Substitutions in an antibody Fv against an HxlR family regulator

The target was an HxlR family transcriptional regulator from Paenibacillaceae, possibly one domain of it: MKEFDVSCIETISEVLQFLSGKWTFLVITELLKEPQRFNQLRRNLGNVNTKGLTDTLRNLEEHQMIRREVFPTVPVTVEYSITDKGKAFSDIFTEINRWKKEWDLKLVTH

The starting Fv had these VH and VL sequences: VH: QVQLQQSGAELMKPGASVKISCKSTGYSITDDIMEWIKQRPGHGLEWIGEIVPGYLIINYNEKFKGKATFTADTSSNTAYMQLSSLTFEDSAVYYCARVPLSGEHNVMDYWGQGTSVTVSS VL: DIVMTQSPSSLSASLGGRVTITCKASQDIEKYLGWYQHRPGKGPRLLIHYTSELAPGIPSRFSGGGSGRDYSFNISNLEPEDIATYYCLQSLSFFTFGGGTKLEIK

This is the structural model for those sequences.
């Protein structure tokens, strides 16, 4: 895997594009802990604004990283949860962190 | 041409409830956020809360929880705010305002003309 | 909760002059700040968003700036139609209005 063809470049580029949102990574990390309602997420992310969080959740749902469920309670209950696709993505974040730590150490020891 | 048209002035007695409407034209209320704002005489503007009809999100300023209730009717493109258990402190002009979800920034770009609520015994 | 401290509370200036209004936030608001004009009998109007970006149709004699906790708003070449109350609004976490500045032209 030292060479990327056009298809591989297009696939990786698509992923990087949908991950570019300011809150995207933080929402994923919160939903890896447990399913949450909008206001739980908002509080846990440090009181992000409604537009920013709504945009992030819509983007993640469109890419099947999270699931939005509407329950017919009174009042209506809406819950967000991480999908199996989203859970599997956490391994990629782990590898990014390991790469960054390794190279930070290498640059300091030289 | 986006416009927000609010219902007319209301004269109310203490303890009653009032429902203010905000009819939108030029866009669908399911595409955007509707904000509600209070202005008491001699005071500045105060944020009450918001509804996102397209995503079934409702947020209240803690000060107004139990006082204000937001609903929306997507078929008539109209948002509503109900104020319950009215007191003299609820006498104010109330505004609705839109925050577009499609824009880059979190701003109230269009406002209604205001609805005056007067509570007197 | 984010508190916005707006000054001055009232201001008087001459036609063709210039005024400056300031807002200080209780924490860094990352330039999530707008400026709104409120004329009596009308709904408020957006003038500036994201600290310095003019809303559509707003003349360049309105300007804004700042960062972190400290923000400013300027009106140059004052006109009679500028008689209004002006508000800053933080939009980083929900919304908080400044106390307002009532502008009179003498």
């Amino acid at each position: 895997m030292k060479e990327f063809d056009v298809s591989c470049i297009e696939t990786i580029s698509e992923v990087l594009q949908f991950l570019s949102g300011k809150w995207t990574f933080l929402v994923i990390t919160e939903l890896l802990k447990e399913p949450q309602r909008f206001n739980q997420l908002r509080r846990n992310l440090g009181n992000v604004n409604t537009k920013g969080l709504t945009d992030t959740l819509r983007n993640l749902e469109e890419h099947q990283m999270i699931r939005r469920e509407v329950f017919p309670t009174v009042p209506v209950t809406v819950e967000y949860s991480i999908t199996d696709k989203g859970k599997a993505f956490s391994d990629i974040f782990t590898e990014i962190n390991r790469w960054k730590k390794e190279w930070d150490l290498k640059l300091v020891t030289h | 041409q986006v416009q927000l048209q609010q219902s007319g002035a209301e004269l109310m007695k203490p303890g009653a409830s009032v429902k203010i409407s905000c009819k939108s034209t030029g866009y669908s209320i399911t595409d955007d956020i509707m904000e509600w704002i209070k202005q008491r005489p001699g005071h500045g503007l105060e944020w009450i809360g918001e509804i996102v009809p397209g995503y079934l999100i409702i947020n209240y300023n803690e000060k107004f929880k139990g006082k204000a209730t937001f609903t929306a009717d997507t078929s008539s493109n109209t948002a509503y705010m109900q104020l319950s258990s009215l007191t003299f402190e609820d006498s104010a002009v109330y505004y609705c305002a839109r925050v577009p979800l499609s824009g880059e920034h979190n701003v109230m770009d269009y406002w209604g003309q205001g609805t005056s609520v007067t509570v007197s015994s | 909760d984010i508190v916005m401290t707006q000054s001055p509370s009232s201001l008087s200036a001459s036609l063709g002059g210039r005024v400056t209004i300031t807002c200080k936030a209780s924490q860094d608001i990352e330039k999530y700040l707008g400026w709104y004009q409120h004329r009596p009998g009308k709904g408020p109007r957006l003038l500036i968003h994201y600290t310095s970006e003019l809303a559509p149709g707003i003349p360049s004699r309105f300007s804004g700036g700042g960062s972190g906790r400290d923000y400013s708003f300027n009106i140059s070449n004052l006109e009679p139609e500028d008689i209004a109350t002006y508000y800053c609004l933080q939009s980083l976490s929900f919304f908080t209005f400044g106390g307002g500045t009532k502008l009179e032209i003498k």

The site comprised helix residues Phe38, Asn39, Arg42, Thr50, Lys51, Thr54, Asp55 and Arg58, strand residues Arg68, Val70, Val78 and Tyr80, and loop residues Lys22, Gly46 to Asn49 and Val76. All structures and binding outcomes here were computed, with no experimental measurement behind them. Numbering runs sequentially along each chain. Binder residues carry VH or VL, and unprefixed residues belong to the target. Each trial modified the reference, meaning the best design up to that point.

Trial 1. The combination of VH Val52Asp, VH Leu101Ala and VL Ser91Ala seemed to hurt predicted binding severely. In the reference, VH Leu101 in CDR-H3 lay against Lys51 and Thr54, VH Val52 grazed Thr50, and the VL Ser91 backbone hydrogen-bonded to Asn49. The variant could not be placed reliably on the target. Lost leucine packing or a poorly accommodated charge could have been responsible, but neither was tested alone.

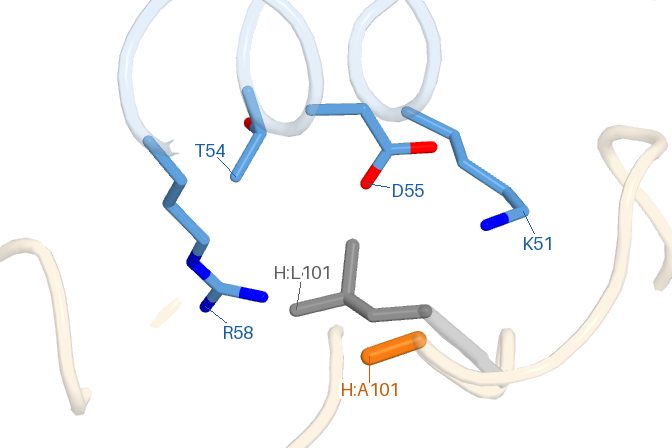
VH Leu101Ala near target Lys51, Thr54, Asp55 and Arg58, with the old side chain gray, the new one orange and target residues blue. Only one of the repeated predictions is pictured each time, with dashes for its possible hydrogen bonds; some don't hold up in repeat predictions, and the text doesn't count them.

Trial 2. With VH Ser102Gly, VL Glu30Arg and VL Ser91Lys, modelled binding was weaker than in the reference. The charge reversal in CDR-L1 removed a salt bridge to Lys22, and VL Lys91 only brushed Pro75 instead of bonding to Asn49. The Fv took a different pose, in which the VH Gly102 backbone bonded to Tyr80. Two added positive charges probably suited this basic site poorly, though the individual effects could not be separated.

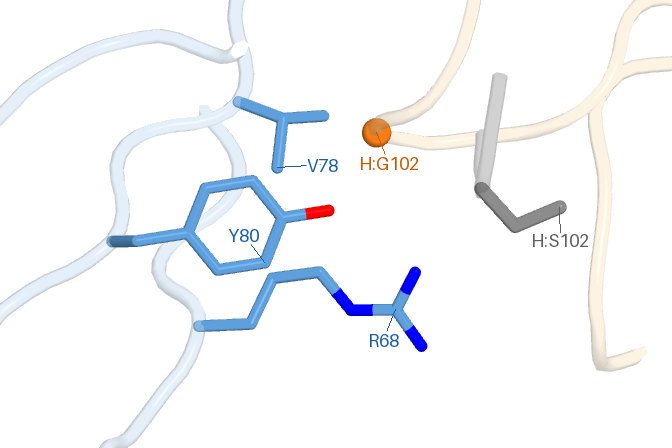
VH Ser102Gly near target Arg68, Val78 and Tyr80, with the old binder laid onto the new pose.

Trial 3. With VH Pro100Ile in place, the binder was predicted to underperform the reference by a wide margin. The proline had hydrogen-bonded to Lys51 through its backbone, and the variant yielded no dependable pose. Isoleucine, which branches close to the backbone, may have distorted CDR-H3, but the contacts did not establish a cause.

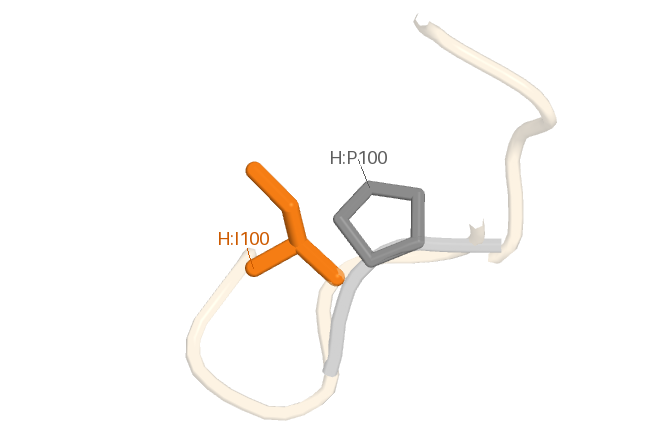
VH Pro100Ile, with no target residue close enough to be drawn.

Trial 4. Carrying VH Ile33Ala, VL Glu30Lys and VL Phe94Gly, the binder was expected to fall short of the reference. VH Ile33 had rested on Thr50 and Lys51, VL Phe94 had lain against Arg42, and VL Glu30 had paired with Lys22. All of these contacts disappeared, and in a different pose VL Gly94 made a backbone-to-backbone hydrogen bond with Val74. That bond apparently could not replace two packing side chains and a salt bridge.

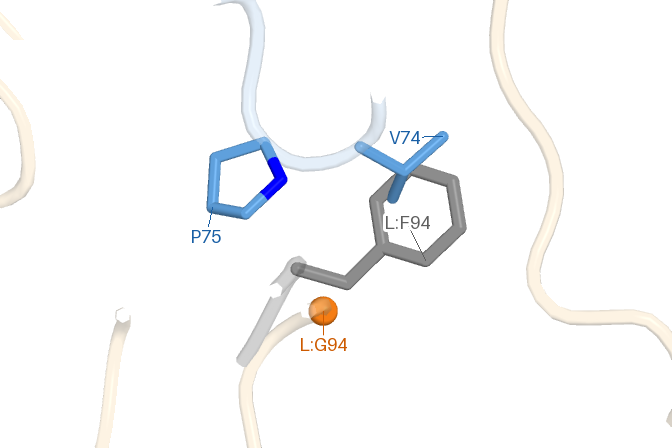
VL Phe94Gly near target Val74 and Pro75, with the old binder laid onto the new pose.

Trial 5. VH Leu56Ala seemed to hurt predicted binding. This CDR-H2 leucine had covered Val70 and Val78 on the target's strands, whereas alanine scarcely reached Val78. The nonpolar patch appeared to need a side chain long enough to bury it.

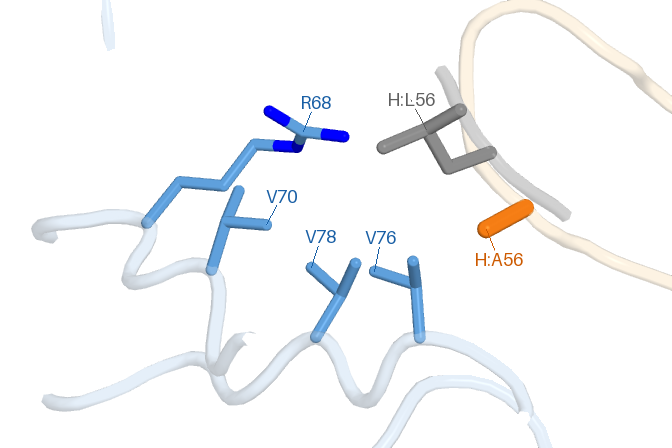
VH Leu56Ala near target Arg68, Val70, Val76 and Val78.

Trial 6. In the VH Ile57Ser variant, computed binding was far weaker than in the reference. The isoleucine had packed against the ring of Phe38, and with serine no reliable complex emerged. A small polar side chain presumably could not supply this hydrophobic contact.

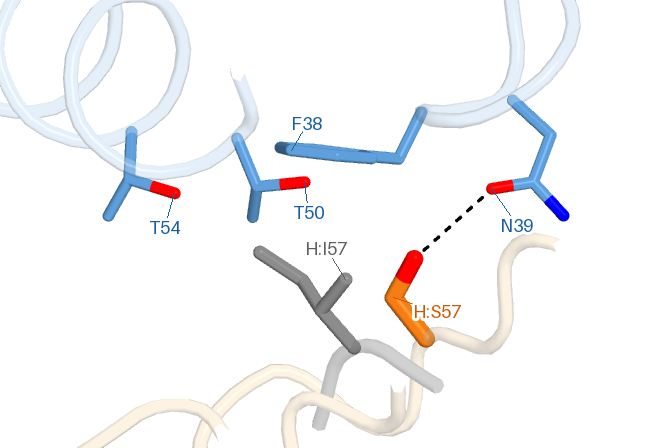
VH Ile57Ser near target Phe38, Asn39, Thr50 and Thr54.

Trial 7. With VH Pro100Tyr, VH Gly103Leu and VL Ser93Arg in place, the binder underperformed the reference in the prediction. VL Arg93 traded the serine's hydrogen bond to the Asn47 backbone for bonds to the backbones of Leu45 and Gly46, and lay along Asn47 and Val48. VH Leu103 kept its backbone bond to Lys51, but VH Tyr100 only grazed that lysine, and VH Leu101 stopped packing against it as the pose shifted. The looser hold on Lys51 may have outweighed the new contacts.

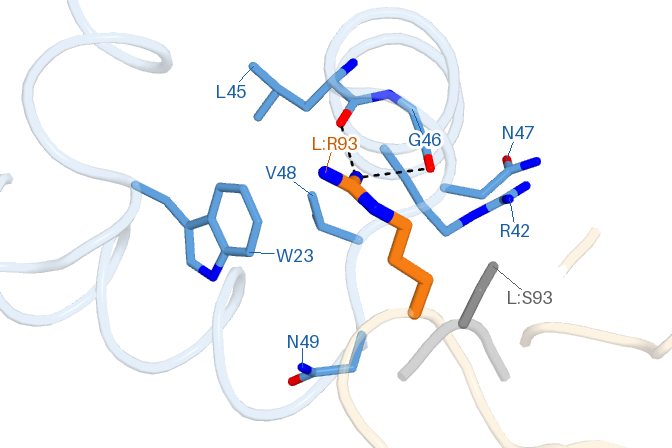
VL Ser93Arg near target Arg42 and the Leu45 to Asn49 stretch.

Trial 8. Carrying VH Ile58Asp, VH Pro100Leu and VL Ser91Gly, the binder was expected to outbind the reference, and it became the new reference. VH Asp58 made a backbone hydrogen bond to Asn39, which the isoleucine had only skimmed. VL Gly91 kept the backbone bond to Asn49, and VL Phe94 gained packing against Asn47. Meanwhile VH Leu100 lost the proline's bond to Lys51, and VH Asn59 lost its bond to Thr50. No single substitution could be credited, but proline was evidently dispensable in this combination.

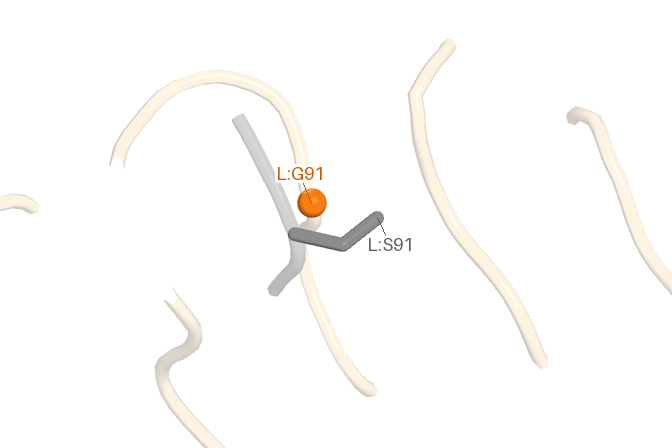
VL Ser91Gly, with no target residue close enough to be drawn.

Trial 9. VH Ser102Gly, this time alone, seemed to help predicted binding and was carried forward. The serine had made no lasting contact, while the glycine backbone hydrogen-bonded to target Asp55. Glycine's flexibility may have let CDR-H3 turn toward the carboxylate. The loss in trial 2 therefore probably reflected the accompanying substitutions or the different background.

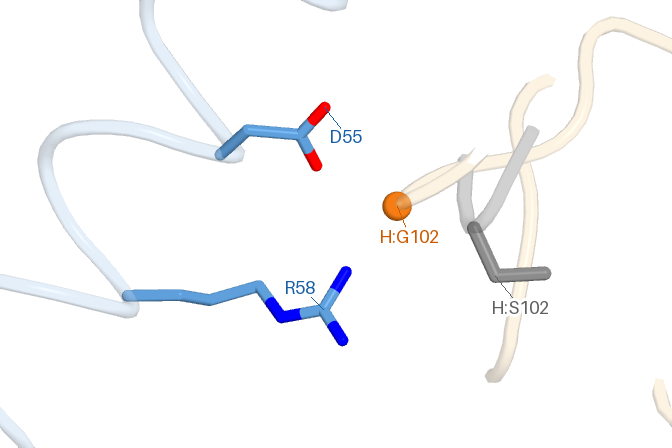
VH Ser102Gly near target Asp55 and Arg58.

Trial 10. In the VH Tyr55Asp variant, modelled binding was stronger than in the reference, and the substitution was kept. The CDR-H2 tyrosine had lain against Thr54 and Arg58. Aspartate formed a salt bridge with Arg58 and retained the backbone bond to Arg68, while the backbones of VH Thr30 and VH Asp31 also gained bonds to Arg58. A compact carboxylate seemed to suit this arginine better than a ring, perhaps by positioning it toward CDR-H1.

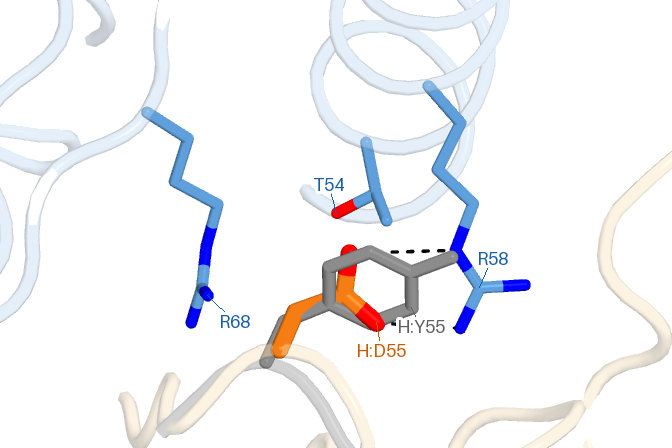
VH Tyr55Asp near target Thr54, Arg58 and Arg68.

Trial 11. With VH Leu56Met, VH Gly103His and VL Ser93Tyr in place, the binder was predicted to underperform the reference. Methionine preserved the Val78 contact and histidine the backbone bond to Lys51, but VL Tyr93 rested on Asn47 without the serine's hydrogen bond. Asn49 lost its packing with VH Asn106 and its backbone-to-backbone bond with VL Leu92. Regained bonds from VH Asn59 to Thr50 and VH Leu100 to Lys51 apparently did not offset the poorer fit along this target loop.

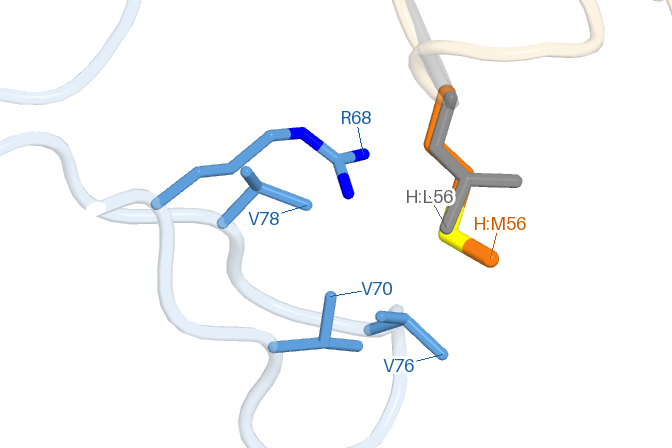
VH Leu56Met near target Arg68, Val70, Val76 and Val78.

Trial 12. With VH Leu56Lys, the binder was expected to trail the reference badly. Leucine had sat against Val78, and the lysine variant found no credible placement. A charged amine was probably a poor partner for the valine patch, particularly with Arg68 nearby.

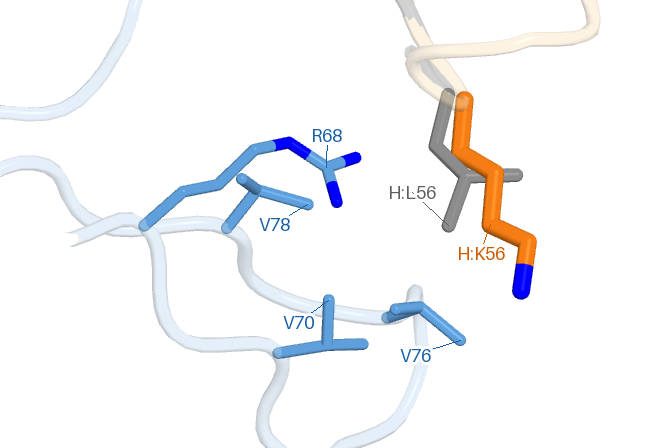
VH Leu56Lys near target Arg68, Val70, Val76 and Val78, with the variant laid onto the earlier design's pose.

Trial 13. VH Ile33Met seemed to hurt predicted binding. Methionine still lay against Thr50 and Lys51, and VH Asn59 regained its bond to Thr50, but VH Asn106 came away from Asn49 and VL Phe94 from Asn47. The longer, more flexible side chain may have changed how the Fv sat on the neighbouring loop.

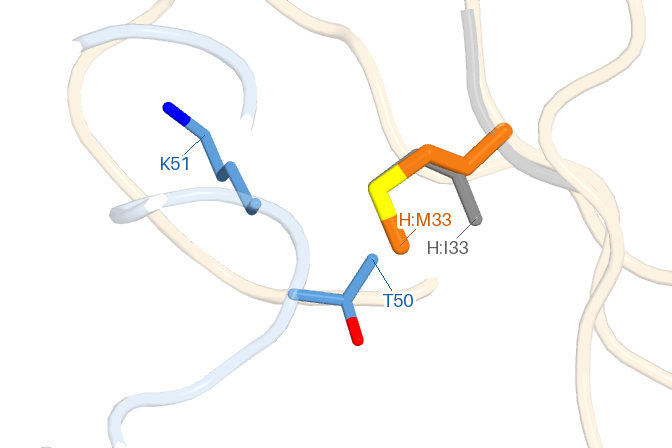
VH Ile33Met near target Thr50 and Lys51.

Trial 14. In the VH Thr30Ser variant, computed binding was about as strong as in the reference, which was retained. Both residues bonded to Arg58 through the backbone, so the threonine methyl group seemed to matter little.

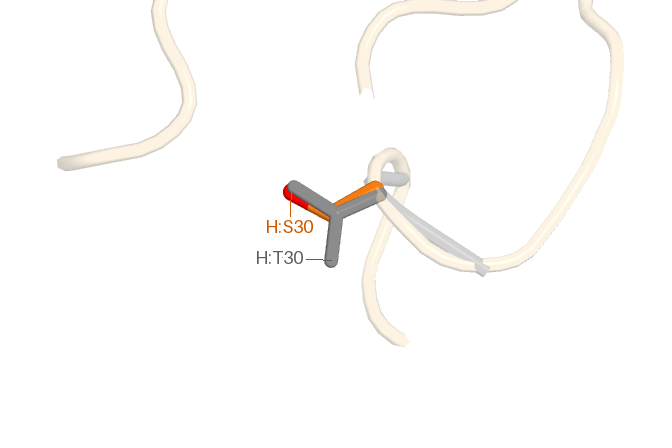
VH Thr30Ser, with no target residue close enough to be drawn.

Trial 15. With VH Glu50Gln, VH Val99Glu and VH Gly103Asp in place, the binder fell far below the reference in predicted binding. Glutamine kept the hydrogen bond and packing at Thr50, but VH residues 99 and 103 both lost hold of Lys51. The pose shifted, pulling VH Leu101 off Lys51 and Thr54 and breaking the bond from VH Gly102 to target Asp55. Neither new acid paired with Lys51, suggesting that it was better held by nonpolar packing and backbone bonds.

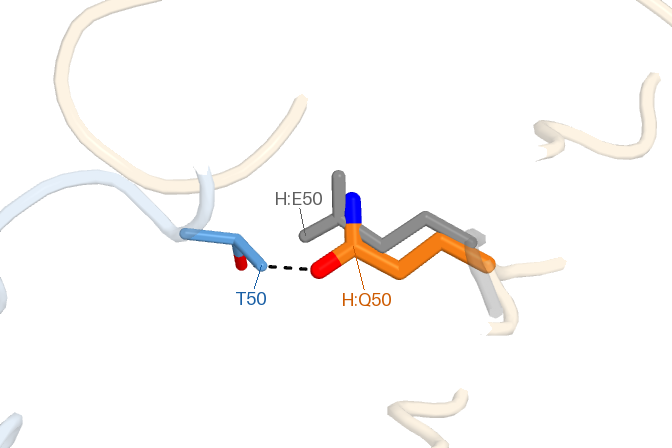
VH Glu50Gln near target Thr50.

Trial 16. With VH Leu56Glu, the binder was expected to do far worse than the reference. The leucine had covered Val78, and with glutamate the complex could not be modelled with confidence. Since lysine had fared similarly, the likely problem was charge of either sign on a nonpolar patch.

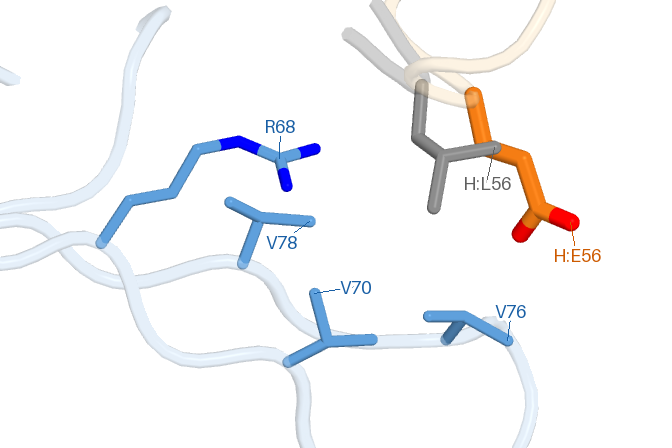
VH Leu56Glu near target Arg68, Val70, Val76 and Val78, with the variant laid onto the earlier design's pose.

The best design came from trial 10 and carried VH Tyr55Asp, VH Ile58Asp, VH Pro100Leu, VH Ser102Gly and VL Ser91Gly. It had a confidently modelled interface and was predicted to bind far better than the start: VH: QVQLQQSGAELMKPGASVKISCKSTGYSITDDIMEWIKQRPGHGLEWIGEIVPGDLIDNYNEKFKGKATFTADTSSNTAYMQLSSLTFEDSAVYYCARVLLGGEHNVMDYWGQGTSVTVSS VL: DIVMTQSPSSLSASLGGRVTITCKASQDIEKYLGWYQHRPGKGPRLLIHYTSELAPGIPSRFSGGGSGRDYSFNISNLEPEDIATYYCLQGLSFFTFGGGTKLEIK

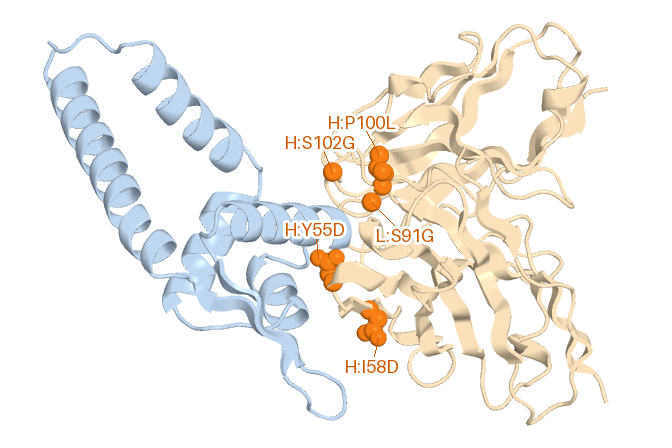
The whole final complex, with the target pale blue, the binder pale orange and side chains that differ from the start as orange spheres.

For this target, the predictions favored sizeable nonpolar side chains at three places: VH Leu56 on Val78, VH Ile57 on Phe38, and VH Ile33 on Thr50 and Lys51. They also favored VH Asp55 opposite Arg58 and VH Gly102 beside target Asp55. Other contacts were probed only in combinations, so their support was less direct. VH Val99, VH Leu101 and the VH Gly103 backbone held Lys51, VL Glu30 paired with Lys22, and CDR-L3 met Asn47 and Asn49 through hydrogen bonds, with VL Phe94 against Arg42.

The predictions disfavored charge or truncation at VH 56, serine at VH 57, methionine at VH 33 and isoleucine at VH 100. Combinations with a positive charge at VL 30, or with bulk or an acid at VH 103, also fared worse. Added negative charge was favored where it formed a salt bridge with Arg58, but the site's basic character did not make acids suitable everywhere.